# Side-chain swaps in a nanobody designed against a bacterial peroxiredoxin

The target was a bacterial peroxiredoxin, or possibly one domain of it.

Target sequence: MANSLGIFVTNPDNMQHIMGVTKAAKAKGIKVKVFFTWSGTKLTQDPAWSELVKLADDVSICADSYKKMGFNVEDVPEGLTTEKMATQAQHGDIIENYERYMTL

Starting nanobody (VHH) sequence: QVQLVESGGGLVQAGGSLRLSCAASGFTVSDWNMAWFRRAPGKEREFVAAILSVGGLIFYTDSVKGRFTISRDHAKNTVSLQMNSLRPEDTAVYYCATQKEGSEKKYWGQGTRVTVSA

This is the structural model for those sequences.
């Protein structure tokens, strides 16, 4: 898939970088997918979460990681649907179908 | 030249085990993201497992969790997939893939065939 970027978010420390990279990519017409896993799922509670979900083309989280971080999987993060409470297969989608990817 | 060569495929009975190996050249396996994909007869290629350069983080597709283990060997510059409790549904050509963080270029091996008989 041409002109696309996948972002794997694996820790809670980089929301400002995630937003910055996503804004820059979107300004250039680049399709952006963001997948949150492990402690990165804590960012569902970050003040910038809803802005990121609206900005990116696709956002999903690892449901198992979310549960392990102490959240209830029935409490779907703002802006997501139940289909976005996903599995690590989303990592495979980014690897195979996105031109570039990075881990933040 | 980046190259990936898979080996270790073969015929195995259901419930058996098989270990796939991916020999990498032209880069150090710990510095790049490494993944396994598979393509079953008549189906699209699907993700199996990955190990990232960042933190050595490991991912599996749900259908193989608890049965398959991905690992790296720095001395041999290889990535392996240990496949236990094999099922006929695991029958596929298995591909090793790699990409450096942030890079456009993806590299794929030629694949190794795994057949699991009932």

The site considered here comprised the target's last helix (around Gln88 to Glu96), the following loop and the final strand (Arg100 to Leu104), together with earlier residues including Phe8, Thr10, Asn11 and Trp38. Residues are numbered sequentially along each chain, not by an antibody convention.

All structures and effects on binding were computed rather than measured, and they may be mistaken. Each mutant was made from the best design so far, called the working design, and compared with it. At first this was the starting nanobody, which the model could not place reliably on the target.

## 1. L57M and E104Y

The first mutant replaced the nanobody's Leu57, in the binding loop CDR2, with methionine, and its Glu104, in CDR3, with tyrosine. Neither original residue had an identifiable partner on the target. By the model, the mutant was less likely to bind, and both swaps were dropped. Its placement was also uncertain, so contacts could not explain the decline.

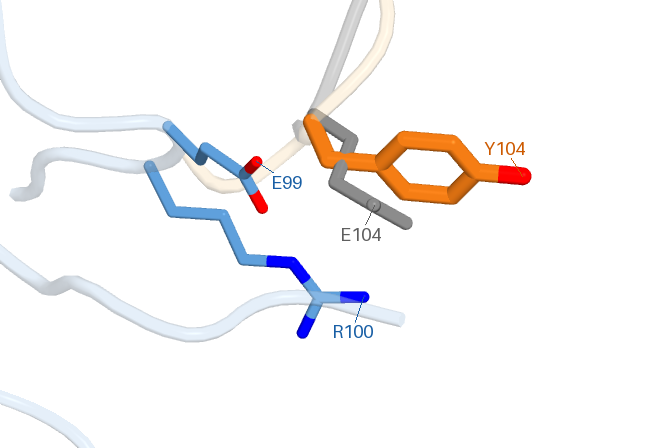
The E104Y swap beside target Glu99 and Arg100, with the old side chain in gray, the new one in orange and target residues in blue. Only one of the repeated predictions is pictured each time, with dashes for its possible hydrogen bonds; a bond that most other predictions lack is treated as absent in the text.

## 2. G102L and S103P

Two small CDR3 neighbours with no established contacts, Gly102 and Ser103, became leucine and proline. The model judged binding less likely, and the working design stood. No dependable pose emerged. Both swaps restrict backbone freedom, which may have disfavored a useful loop shape, though their effects could not be separated.

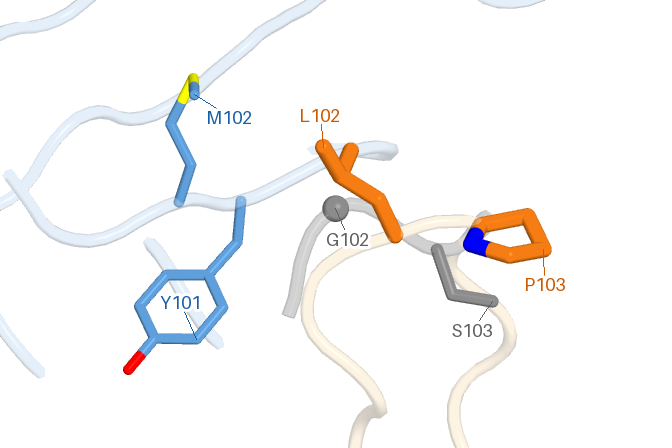
The G102L and S103P swaps with target Tyr101 and Met102.

## 3. I58T and K106R

Here CDR2 Ile58 became the more polar threonine, and CDR3 Lys106 became arginine, keeping its positive charge. What either had touched was unknown. This pair lowered the modelled likelihood of binding and was discarded. The complex remained too uncertain to suggest which swap was responsible.

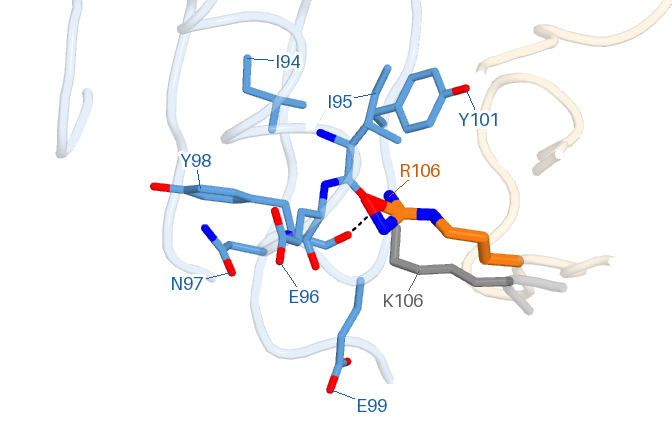
The K106R swap with target residues Ile94 to Glu99 and Tyr101.

## 4. L57Q and E101V

This mutant put polar glutamine in place of CDR2 Leu57 and nonpolar valine in place of CDR3 Glu101, neither of which had known contacts. It came out less likely to bind in the model and was set aside. With no reliable placement before or after, the cause stayed open.

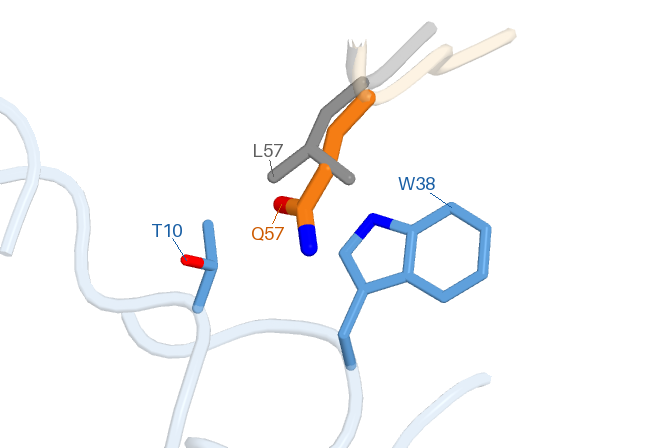
The L57Q swap near target Thr10 and Trp38.

## 5. L57W

The nanobody's Leu57, still without a defined partner, was swapped alone for the much larger tryptophan. Binding was predicted to be less likely, so leucine stayed. The added aromatic surface did not settle the nanobody on any site.

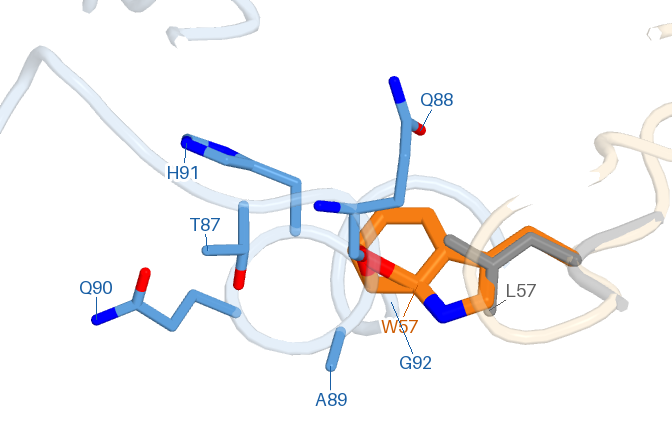
The L57W swap near target residues Thr87 to Gly92, with the old binder laid onto the new pose.

## 6. Q99H and E101W

In CDR3, Gln99 became histidine and Glu101 became tryptophan, placing rings at two positions whose contacts were undetermined. The model rated the mutant less likely to bind, and neither swap was kept. It produced no trustworthy interface from which to infer a reason.

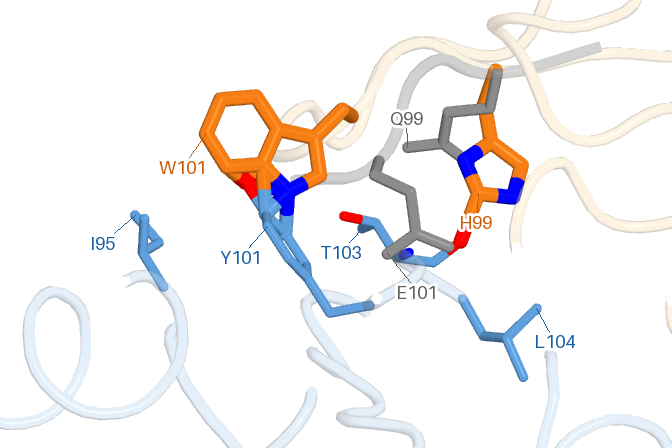
The Q99H and E101W swaps with target Ile95, Tyr101, Thr103 and Leu104, the old binder being laid onto the new pose.

## 7. Q99R

The nanobody's Gln99, with no assigned contacts, was next exchanged for arginine, adding length and positive charge to CDR3. The predicted chance of binding fell, and glutamine was retained. The pose was again unresolved, leaving the result unexplained.

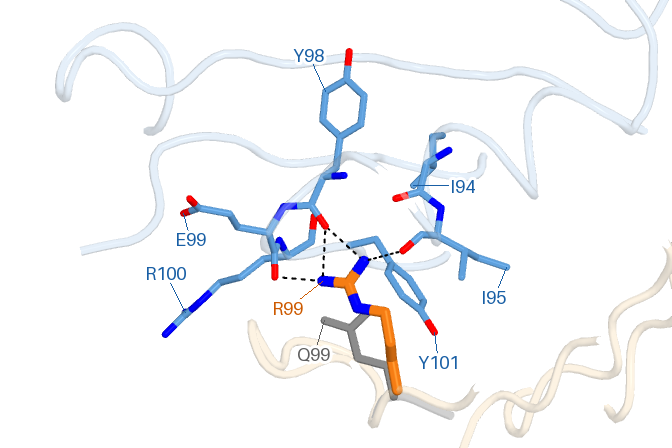
The Q99R swap with target Ile94, Ile95 and residues Tyr98 to Tyr101.

## 8. V54A

Val54 in CDR2, whose partners were unknown, was trimmed to alanine. According to the model, this made the nanobody less likely to bind, and valine remained. The loss of nonpolar surface may have mattered, but there was no firm pose to support that reading.

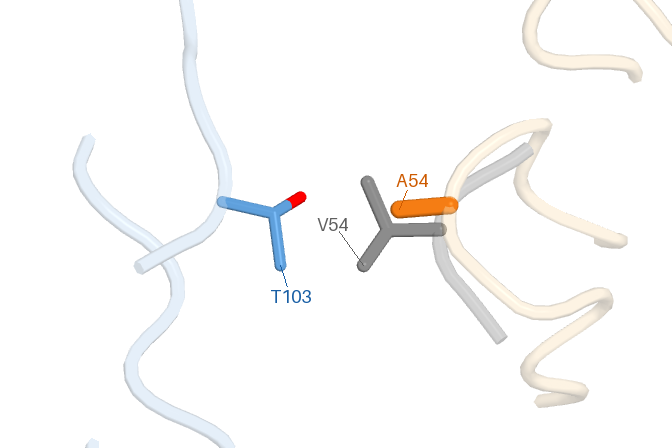
The V54A swap beside target Thr103.

## 9. N33Y and F59W

Asn33 in CDR1 became tyrosine, and Phe59 in CDR2 became tryptophan. Neither had contacts that could be trusted. The enlarged pair left the mutant less likely to bind, by the model, and was not carried forward. Its position on the target was doubtful, and neither swap could be singled out.

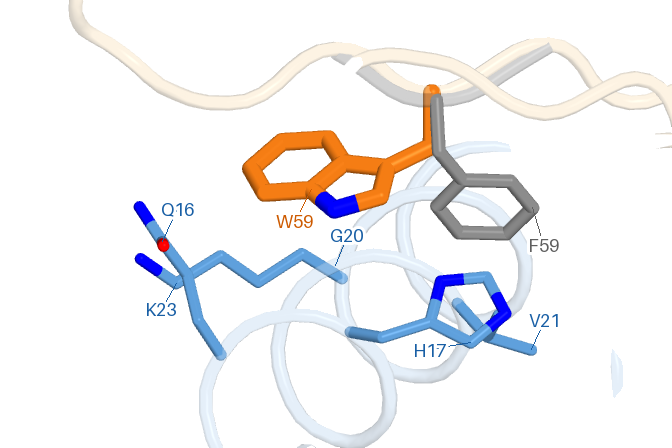
The F59W swap near target Gln16, His17, Gly20, Val21 and Lys23, with the old binder laid onto the new pose.

## 10. L52F

Leu52 in CDR2, which had no defined contacts, became phenylalanine, exchanging a branched hydrophobic side chain for a flat aromatic one. The model found this mutant far more likely to bind, and it became the working design.

The nanobody now took a well-defined pose, with its Phe52 resting against target Phe8, Ile95 and Tyr101. These residues bring strands and a helix together in a largely hydrophobic patch. The ring probably filled that patch better than leucine could, giving the surrounding loops an anchor.

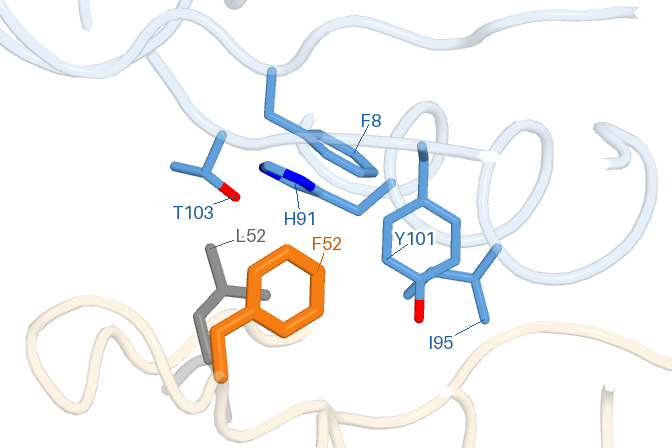
The L52F swap among target Phe8, His91, Ile95, Tyr101 and Thr103.

## 11. G55R and E101D

CDR2 Gly55, which made no consistent contact, became arginine, while CDR3 Glu101 was shortened to aspartate. The glutamate had lain against target Met102 and hydrogen-bonded to the backbone and side chain of target Thr103. Together the swaps made binding more likely in the model, and both were kept.

The nanobody's Asp101 preserved the glutamate's contacts, and its Arg55 formed a hydrogen bond to target Thr10. That bond is a plausible source of the gain, but the shorter acid may also have held its partners with less loss of flexibility.

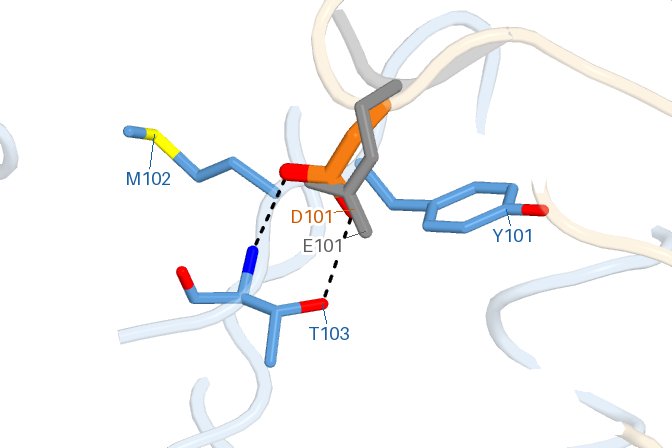
The E101D swap alongside target Tyr101, Met102 and Thr103.

## 12. D101Y

The nanobody's Asp101, which touched target Met102 and hydrogen-bonded to target Thr103, was swapped for tyrosine. The modelled likelihood of binding dropped sharply, and aspartate stayed.

The nanobody could no longer be placed with confidence. Both glutamate and aspartate had supported bonding to the target's final strand, which suggests that a carboxylate helped fasten CDR3 there and that a bulky neutral ring could not substitute.

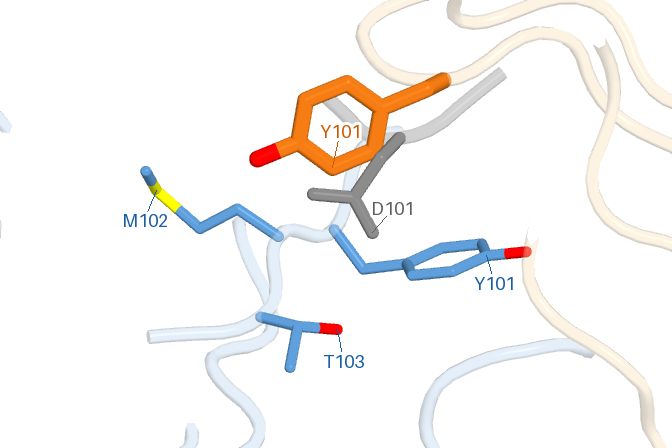
The D101Y swap with target Tyr101, Met102 and Thr103.

## 13. K106R

The swap of CDR3 Lys106 for arginine, part of mutant 3, was now made alone. The lysine had hydrogen-bonded to the backbone of target Ile95 and Tyr98, at the end of the helix. By the model, the mutant was much less likely to bind, and lysine was retained.

Arginine kept those bonds and added one to the backbone of target Glu96, so the contacts alone did not explain the loss. Possibly lysine's compact ammonium group fitted the carbonyls exposed at the helix end better than arginine's broad, flat guanidinium group.

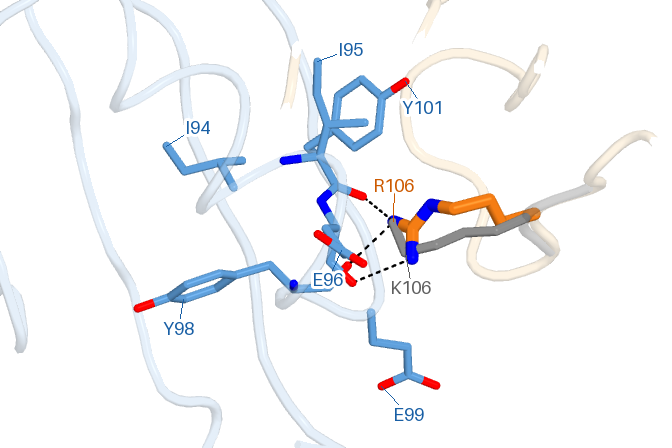
The K106R swap with target Ile94, Ile95, Glu96, Tyr98, Glu99 and Tyr101.

## 14. R55Y

Tyrosine replaced CDR2 Arg55, which had hydrogen-bonded to target Thr10. The model considered this mutant less likely to bind, leaving the working design unchanged.

The tyrosine only grazed target Thr10 and Asn11, and the hydrogen bond was gone. A long, flexible donor apparently suited this polar loop better than a rigid ring.

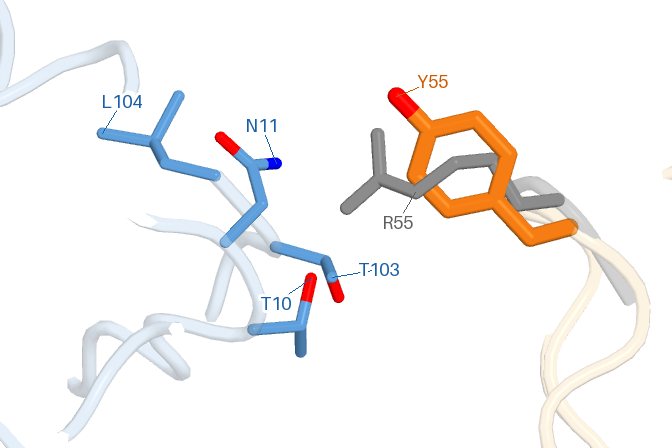
The R55Y swap near target Thr10, Asn11, Thr103 and Leu104.

## 15. S103L

CDR3 Ser103, which made only glancing contact with target Glu99, Arg100 and Tyr101, became leucine. Binding became far less likely in the prediction, and the swap was rejected.

Leucine merely brushed target Glu99 and Arg100, a difference too small to account for so large an effect. A hydrophobic side chain may have been poorly tolerated at an exposed position, or serine may have helped shape the loop. Proline here had also been part of an unfavorable pair in mutant 2.

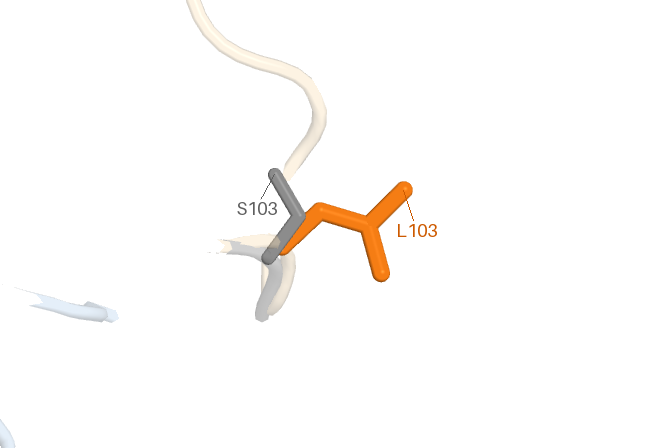
The S103L swap, with no target residue near enough to be drawn.

## 16. L57R and E104D

CDR2 Leu57, which lay against target Thr10 and Trp38, became arginine, and CDR3 Glu104 became aspartate. The glutamate had packed against target Arg100 and formed a salt bridge with it, while sitting near the like charge of target Glu99. This mutant was more likely to bind, by the model, and took over as the working design.

The nanobody's Arg57 preserved leucine's packing and added a hydrogen bond to the backbone of target Thr10. Its Asp104 kept the salt bridge and now also lay against target Glu99, despite their shared charge. Elsewhere, nanobody Phe59 gained contact with target Thr37, and nanobody Arg55 lost its bond to target Thr10. Arginine's combination of a nonpolar stem and a polar tip may have helped, but neither swap was tested alone.

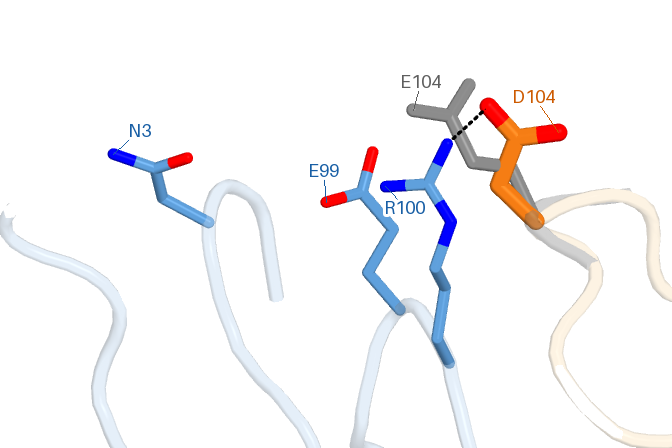
The E104D swap with target Asn3, Glu99 and Arg100.

## 17. V54I

CDR2 Val54, which rested on target Thr103, was lengthened to isoleucine. The model found the mutant about as likely to bind as the working design, which kept valine.

Isoleucine touched the same threonine, while nanobody Phe59 lost contact with target Trp38. Taken with the earlier alanine result, this suggested that valine was already large enough.

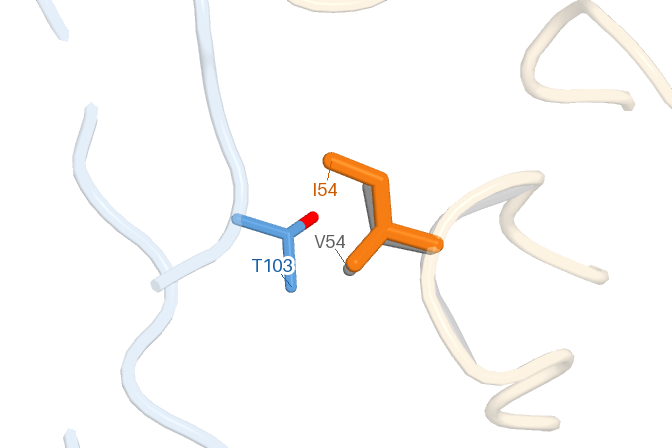
The V54I swap beside target Thr103.

## 18. F59S

CDR2 Phe59, which packed against target Thr37, Trp38 and His91, was swapped for serine. The predicted likelihood of binding rose, and the swap was kept.

The serine sat against target Gln88 and His91 and hydrogen-bonded to the histidine. The backbone of nanobody Tyr60 gained a bond to target Gln88, nanobody Arg55 recovered its bond to target Thr10, and nanobody Phe52 traded contact with target Tyr101 for His91. The nanobody's Phe47 and Trp108 lost their respective contacts with target Ile95 and Glu96. Removing the ring probably let the nanobody shift toward the start of the helix, exchanging some packing for polar bonds.

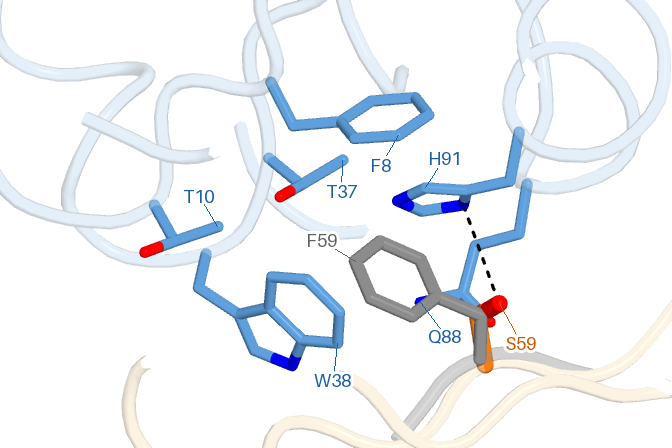
The F59S swap among target Phe8, Thr10, Thr37, Trp38, Gln88 and His91.

## The final design and what the target favors

Mutant 18 was the best design overall, carrying L52F, G55R, L57R, F59S, E101D and E104D. By the model, it was far more likely to bind than the starting nanobody, and its interface was predicted with confidence.

Final sequence: QVQLVESGGGLVQAGGSLRLSCAASGFTVSDWNMAWFRRAPGKEREFVAAIFSVRGRISYTDSVKGRFTISRDHAKNTVSLQMNSLRPEDTAVYYCATQKDGSDKKYWGQGTRVTVSA

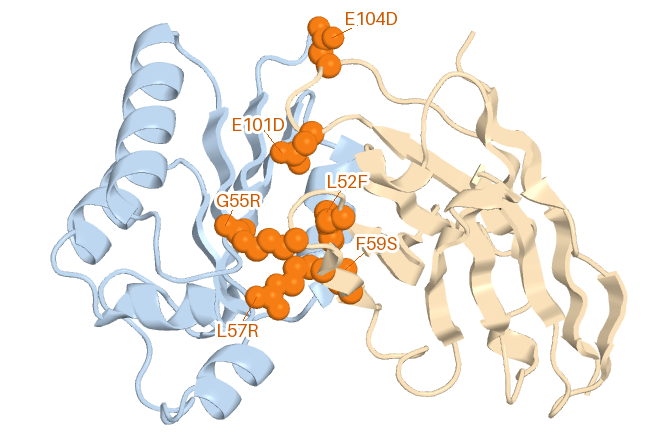
The whole final complex, with the target in pale blue, the binder in pale orange and side chains that differ from the start as orange spheres.

Above all, the predictions favor phenylalanine at nanobody position 52, against target Phe8, His91 and Ile95. Unchanged framework residues completed the hold on the helix: Phe37 and Phe47 packed against it, and Arg45 formed a salt bridge with target Glu96. Elsewhere in CDR2, the favored residues are a small polar one at 59 for target His91, valine or isoleucine at 54 for target Thr103, and arginines at 55 and 57 for the target's Thr10 loop.

In CDR3, the predictions favor an acid at 101 facing target Thr103, serine at 103, an acid at 104 facing target Arg100, and lysine at 106 for the backbone at the helix end. The support for nanobody Arg57 and Asp104, and for aspartate over glutamate at 101, came only from paired swaps. The clearest things to avoid in the nanobody are an aromatic ring at 101, leucine at 103 and arginine at 106, followed by tyrosine at 55.